Redesigning a minibinder against a glyoxalase family protein

A tyrosine, offering both an aromatic ring and a hydroxyl, sits among the acidic residues of the site studied here. The target is a glyoxalase/bleomycin resistance/dioxygenase family protein from Eubacteriales. Every structure and binding outcome below is computed rather than measured.

Target sequence: MRKPGIIKIDKIVLECKDPVELSDFYIKLLGWEKGYDNNDFIIIGSETGNIDIGFQKNTDFIAPKWPDVEGEQQMMLHLDFCVAASEHQEWVEYAIYCGAKKADFQYSKDWTVMIDPEGHPFCIDPS

Starting binder, 65 residues: ETLDEAQARVAAELVGYELVSVFEISDDVRRLAFEDPDGNVILVRLKRENGVVTATKKKTHVGLR

Backbone model:
Amino acid sequence: MRKPGIIKIDKIVLECKDPVELSDFYIKLLGWEKGYDNNDFIIIGSETGNIDIGFQKNTDFIAPKWPDVEGEQQMMLHLDFCVAASEHQEWVEYAIYCGAKKADFQYSKDWTVMIDPEGHPFCIDPS
Amino acid sequence: ETLDEAQARVAAELVGYELVSVFEISDDVRRLAFEDPDGNVILVRLKRENGVVTATKKKTHVGLR
């Protein structure tokens, strides 16, 4: 059976307790724009119109514990963000200003693990 | 063309859709969301540059329920 044609990622959806708070964080971090809001689901997009990020309200959301701890919620997915290598530390500081935390544990000196306001880990990767 | 005129033009083109969200991003950028009764969503970005308003459109849906 052959691949029928073109398939694309439309958006990536983050589960969260507070879509307004979390989308506001990513709008500030990325400089993106809110494009949809029905109180339970928010979509943000960049001006270039590539992949969007959605925020789905889930009152039962349990933040991942990272690094993994037996019996706790594991991370299932995370976002990696590329930044200019010369701006790596500035981006870490800016992410904290927007509302992220730097994770207590860091595997590498080459990239930085951050935690968003809902507890999702994400990476700032210098290129 | 103004953003208001472009919005009215786009709304007239999207027969069967209801405008459900308007976001004023800047003086020159506005985002719109339209829905139809079947749950289809059209996202529109209006950008005014040099007197011309460009509309980019994307069809999507929202959520797993």

The binder meets that tyrosine, Tyr36, and its neighbours with a four-stranded sheet and a terminal loop. Each round modifies the running best, and replacements carry forward only if they improve on it.

Round 1 makes F23D, I25V, L32M and R45V across the first three strands. Binder Phe23 lies along target Lys34 to Asp37, Ile25 rests on Glu33, Leu32 grazes Gly35, and Arg45 forms salt bridges with Glu33 and Glu47. With this variant, binding is expected to decrease sharply. No reliable bound arrangement emerges. Adding a carboxylate and removing a positive charge probably suit this acidic surface poorly, though the effects cannot be separated.

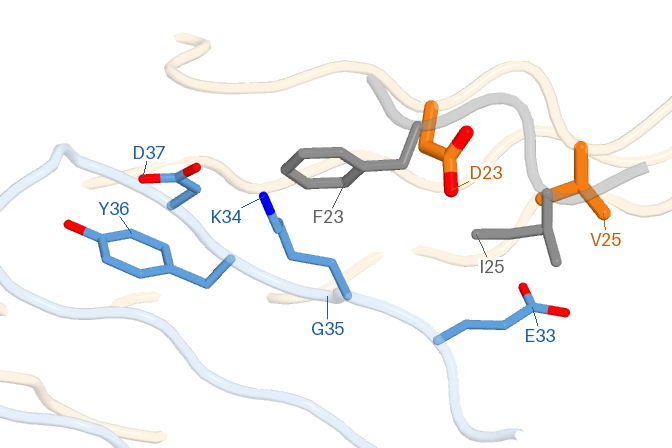
F23D and I25V beside target Glu33 to Asp37, with old side chains gray, new ones orange and target residues blue. Dashes in these pictures mark polar contacts in a single prediction; the text follows the consensus of the predictions, so the two can differ.

Round 2 makes H61R and G63P. On the fourth strand, the backbone of binder His61 hydrogen bonds to target Lys11, while Gly63 in the loop brushes target Phe41 and Gln56. Set against the running best, the variant is a stronger predicted binder, and both replacements stay. Arg61 keeps the backbone bond, Pro63 packs against Phe41, and binder Arg65 reaches target Asn38. Binder Glu35 and Leu43 stop packing against Tyr36, and Leu64 loses its backbone bond to Gln56. Proline may stiffen the loop while covering the ring, but neither replacement is tested alone.

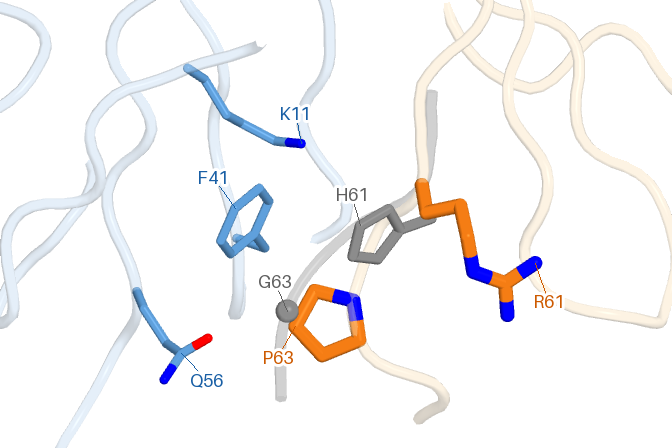
H61R and G63P with target Lys11, Phe41 and Gln56.

Round 3 makes R31E and L32I on the second strand. Binder Arg31 forms a salt bridge with target Glu33, lies over Gly35 and Gly45, and hydrogen bonds to the Ser46 backbone; binder Leu32 only skims Gly35. The change seems to hurt predicted binding badly. The binder cannot be placed with confidence, plausibly because Glu31 would repel the target's Glu33.

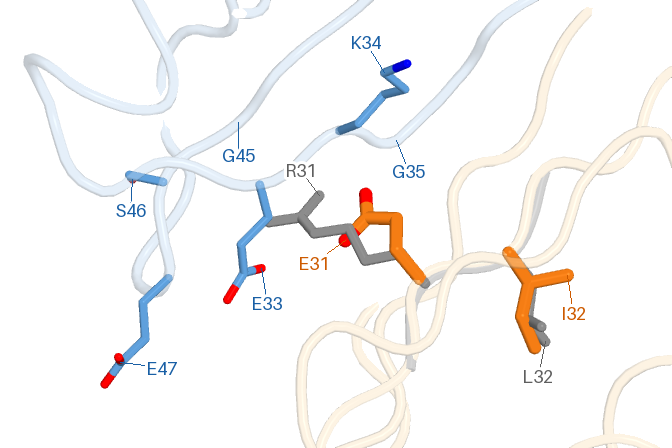
R31E and L32I, overlaid on the earlier pose, near target Glu33, Gly35, Gly45 and Ser46.

Round 4 makes F23Q, R45Y, V62A and P63H. Binder Phe23 covers target Lys34 to Asp37, and Arg45 pairs with Glu33. In the binder's loop, Val62 touches target Tyr36 and joins Pro63 against Phe41. So modified, the binder's computed affinity falls steeply. Its new contacts are uncertain, but it gives up nonpolar surface and a positive charge together, and either could matter.

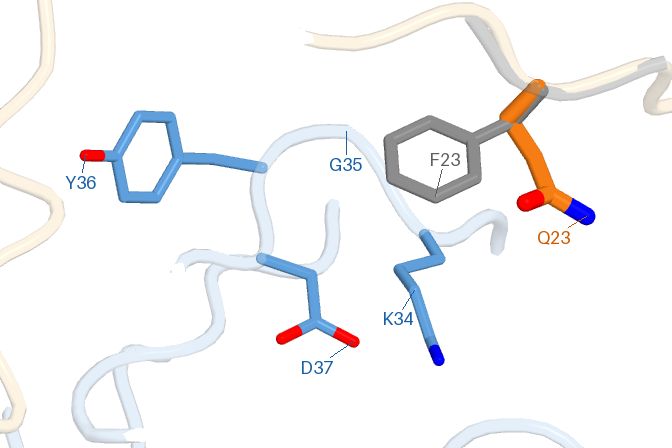
F23Q, overlaid on the earlier pose, beside target Lys34 to Asp37.

Round 5 makes E35Q on the second strand, where binder Glu35 hydrogen bonds to target Tyr36. Predicted binding moves in neither direction, so Glu35 stays. Gln35 keeps the bond and also leans on the tyrosine. An amide can hydrogen bond much as a carboxylate does, so the charge appears dispensable.

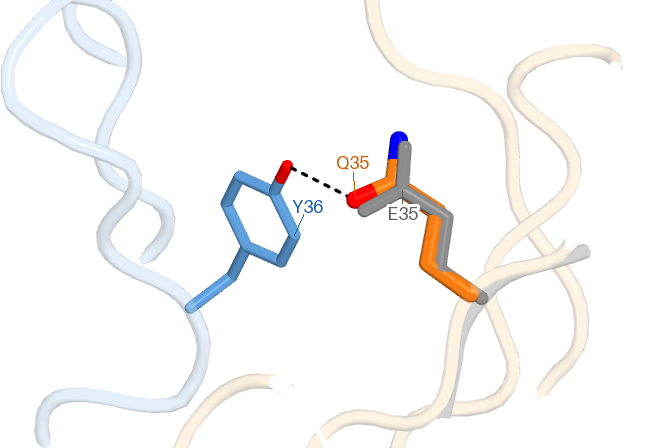
E35Q with target Tyr36.

Round 6 makes F23L, K59H, R61F and V62M. Binder Phe23 spans target Lys34 to Asp37, Lys59 grazes Asp10, the Arg61 backbone bonds to Lys11, and Val62 sits against Tyr36 and Phe41. Binding is expected to drop far below that of the running best. No dependable complex results. Leucine and methionine are still nonpolar, so shape may count at positions 23 and 62, although losing the lysine and arginine could also be responsible.

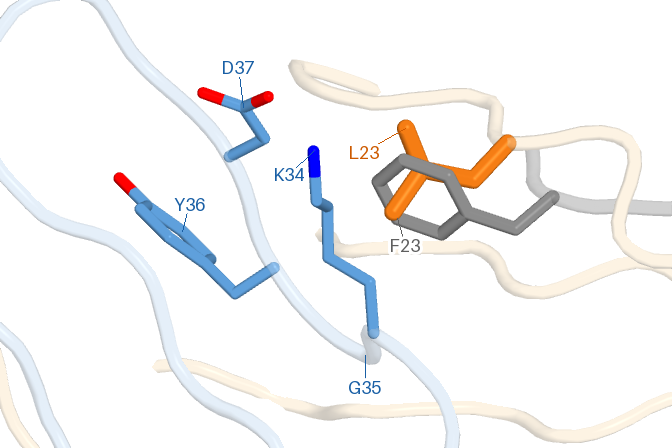
F23L beside target Lys34 to Asp37.

Round 7 makes V29Y, R31K, E35M and R65Y. Binder Val29 brushes target Glu33, Arg31 engages Glu33 and Ser46, Glu35 bonds to Tyr36, and Arg65 rests on Asn38. This variant is modelled as a much weaker binder, with no settled position on the target. Lysine keeps the charge at 31 but lacks arginine's broad hydrogen-bonding tip, which is one possible cause among several.

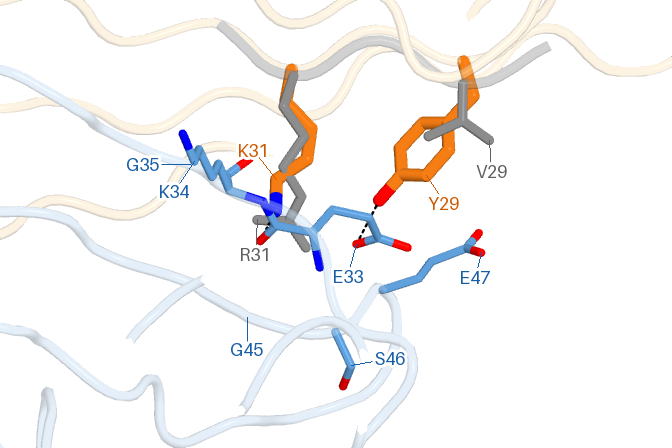
R31K and V29Y near target Glu33, Gly35, Gly45 and Ser46.

Round 8 makes P37E in a binder loop, where Pro37 has no lasting contact with the target. The change seems to do nothing to predicted binding and is not kept. Glu37 finds no partner either, suggesting that negative charge is tolerated away from the interface.

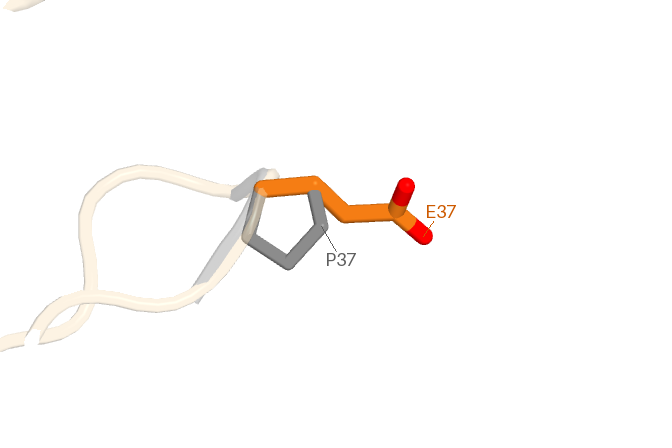
P37E, with no target residue close enough to draw.

Round 9 makes S21N on the first strand, where binder Ser21 only just reaches target Tyr36 and Asp37. Through this replacement, computed affinity rises, and it joins the running best. Asn21 hydrogen bonds to the backbone of Asp37. The longer side chain probably spans a gap that serine cannot.

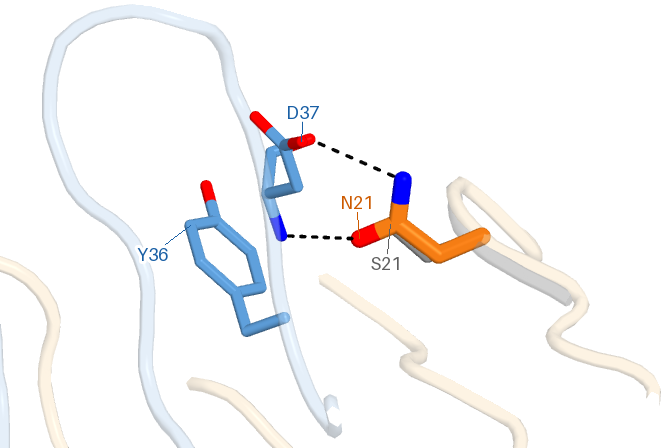
S21N with target Tyr36 and Asp37.

Round 10 makes R31Q alone. Binder Arg31 holds target Glu33 by a salt bridge and the Ser46 backbone by a hydrogen bond. The predicted direction for binding is steeply downward. Gln31 merely rests on target Gly35, and binder Leu43 loses its packing against target Ile43. A shorter, neutral side chain apparently cannot do arginine's job, which may also help explain rounds 3 and 7.

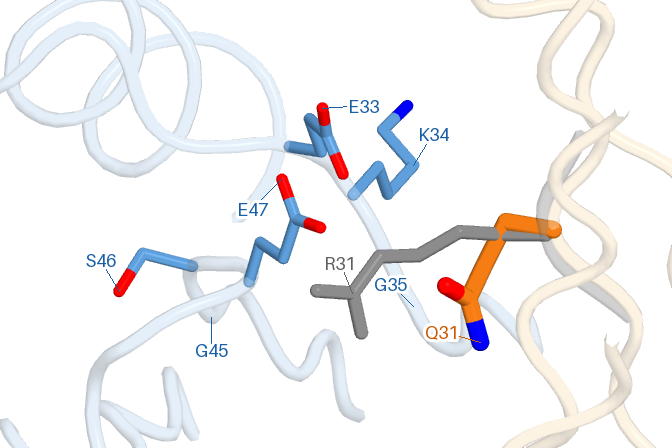
R31Q near target Glu33, Gly35, Gly45 and Ser46.

Round 11 makes E35K, V41I, L43F and R45I. Binder Glu35 bonds to target Tyr36; along the binder's third strand, Val41 touches that tyrosine, Leu43 meets target Ile43, and Arg45 pairs with Glu33 and Glu47. Binding is expected to decrease greatly. With no trustworthy placement to inspect, crowding by the larger nonpolar side chains and loss of the salt bridges remain only candidate reasons.

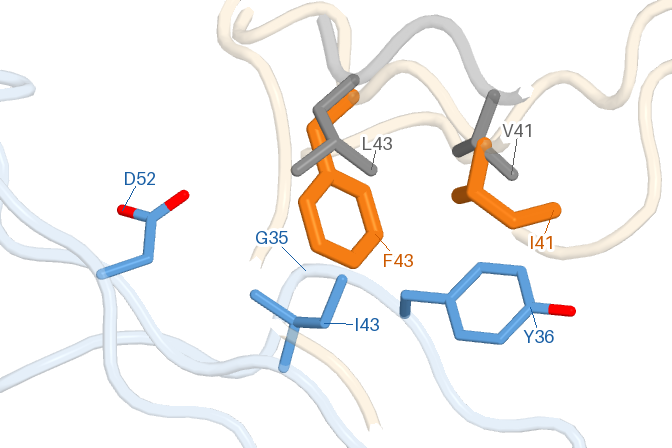
L43F and V41I, overlaid on the earlier pose, near target Gly35, Tyr36, Ile43 and Asp52.

Round 12 makes E35Q, D36E, T56R and L64P. Binder Glu35 bonds to target Tyr36, while binder Asp36, Thr56 and Leu64 have no steady partners. Against the running best, this is a stronger predicted binder, and all four carry forward. Gln35 again adds packing against Tyr36, and Arg56 reaches from the fourth strand to hydrogen bond with the backbone of target Ser46 and Glu47. Glu36 and Pro64 stay out of contact. Since E35Q alone changes little, Arg56 is a plausible contributor, though it is not isolated.

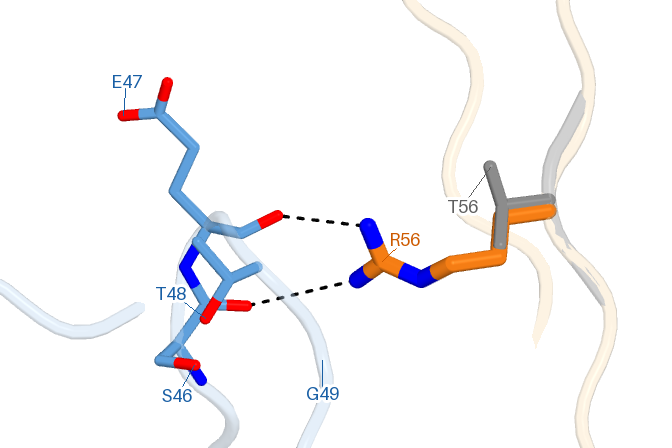
T56R beside target Ser46 to Gly49.

Round 13 makes F23Y and T60A. Binder Phe23 lies on target Lys34 to Asp37, and Thr60, on the fourth strand, hydrogen bonds to target Asp10 and Lys11. The pair seems to hurt modelled binding severely, leaving the complex poorly defined. The added hydroxyl may not fit at 23, or the removed one may be needed at 60.

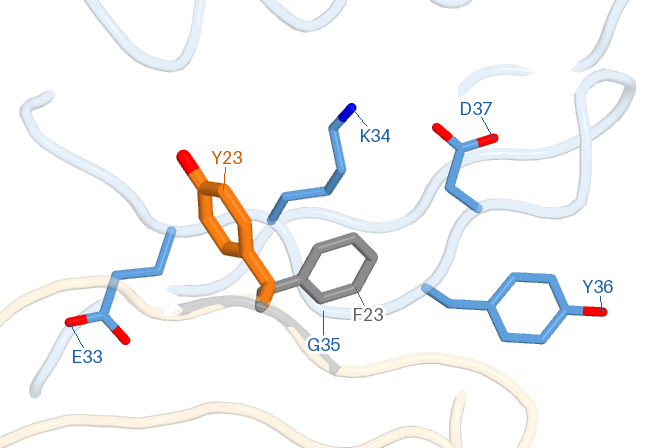
F23Y, overlaid on the earlier pose, beside target Glu33 to Asp37.

Round 14 makes V10I, E24D, Q35E and E36D. Binder Gln35 contacts target Tyr36, whereas Val10 in the binder's helix and Glu24 and Glu36 in its sheet make no stable target contact. Computed affinity holds steady, and the running best stands. Glu35 keeps the hydrogen bond without the packing, and binder Phe23 loses touch with target Asp37. Undoing half of round 12 costs little here, which points to T56R or L64P for that gain.

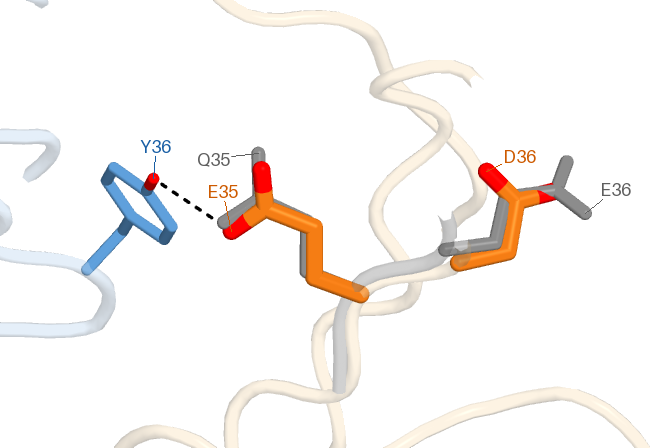
Q35E and E36D with target Tyr36.

Round 15 makes V20F and R45A. Binder Val20, on the first strand, grazes target Tyr36, while Arg45 pairs with target Glu33 and leans on Glu47. The predicted direction is downward. Phe20 packs against target Tyr36 and Asn38, but Ala45 has no steady contact. Binder Arg31 also leaves target Gly45, and Arg65 loses a hydrogen bond to the Asn38 backbone. The new packing probably fails to repay the lost salt bridge, though Phe20 could itself be disruptive.

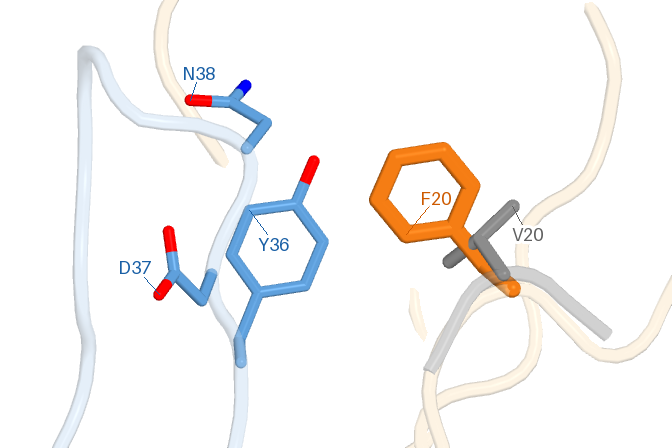
V20F with target Tyr36, Asp37 and Asn38.

Round 16 makes R31Y, R61K, P63D and R65M. Binder Arg31 engages target Glu33, Gly45 and Ser46, the Arg61 backbone bonds to Lys11, Pro63 covers Phe41, and Arg65 holds Asn38 and forms a salt bridge with Asp40. The variant is a far weaker predicted binder and finds no convincing fit. Losing Arg31 might suffice, given round 10, and the loop also turns more negative beside target Asp40.

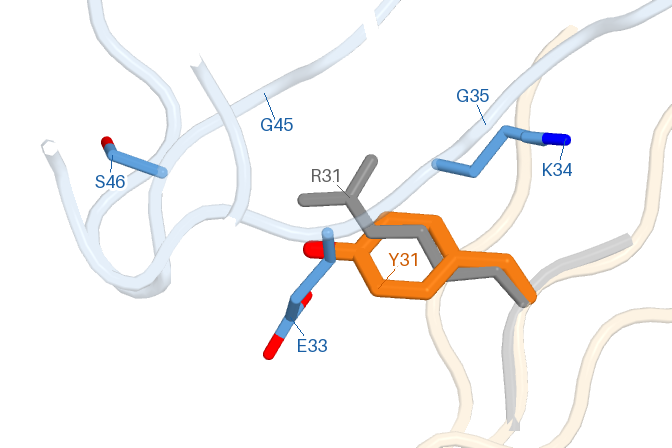
R31Y, overlaid on the earlier pose, near target Glu33, Gly45 and Ser46.

The overall best is the round 12 design, carrying S21N, E35Q, D36E, T56R, H61R, G63P and L64P. It is predicted to bind far better than the starting binder, with a confidently modelled interface.

Final binder: ETLDEAQARVAAELVGYELVNVFEISDDVRRLAFQEPDGNVILVRLKRENGVVTARKKKTRVPPR

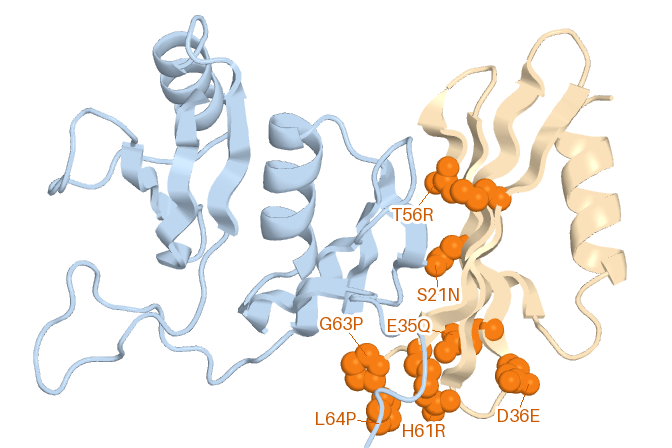
The final complex, with the target pale blue, the binder pale orange and side chains that differ from the start as orange spheres.

The predictions favor a binder that surrounds target Tyr36, Phe41 and Ile43 with nonpolar side chains and meets the nearby acids with positive ones. The clearest requirement is arginine at binder position 31, linking target Glu33 and Ser46. Binder Arg45, Lys58 and Arg65 add salt bridges, while Phe23, Ala33, Val41, Leu43, Val62 and Pro63 supply packing. Every variant that replaces Phe23 fares much worse, although each carries other replacements too.

The predictions also favor side chains that reach the target's backbone, as binder Asn21 shows and Arg56 suggests. Either glutamate or glutamine serves at binder position 35, and Thr60 is worth keeping for its bonds to target Asp10 and Lys11. They argue against replacing Arg31 and, less directly, against removing Arg45, placing acids opposite the target's acids, or reshaping several packed side chains at once.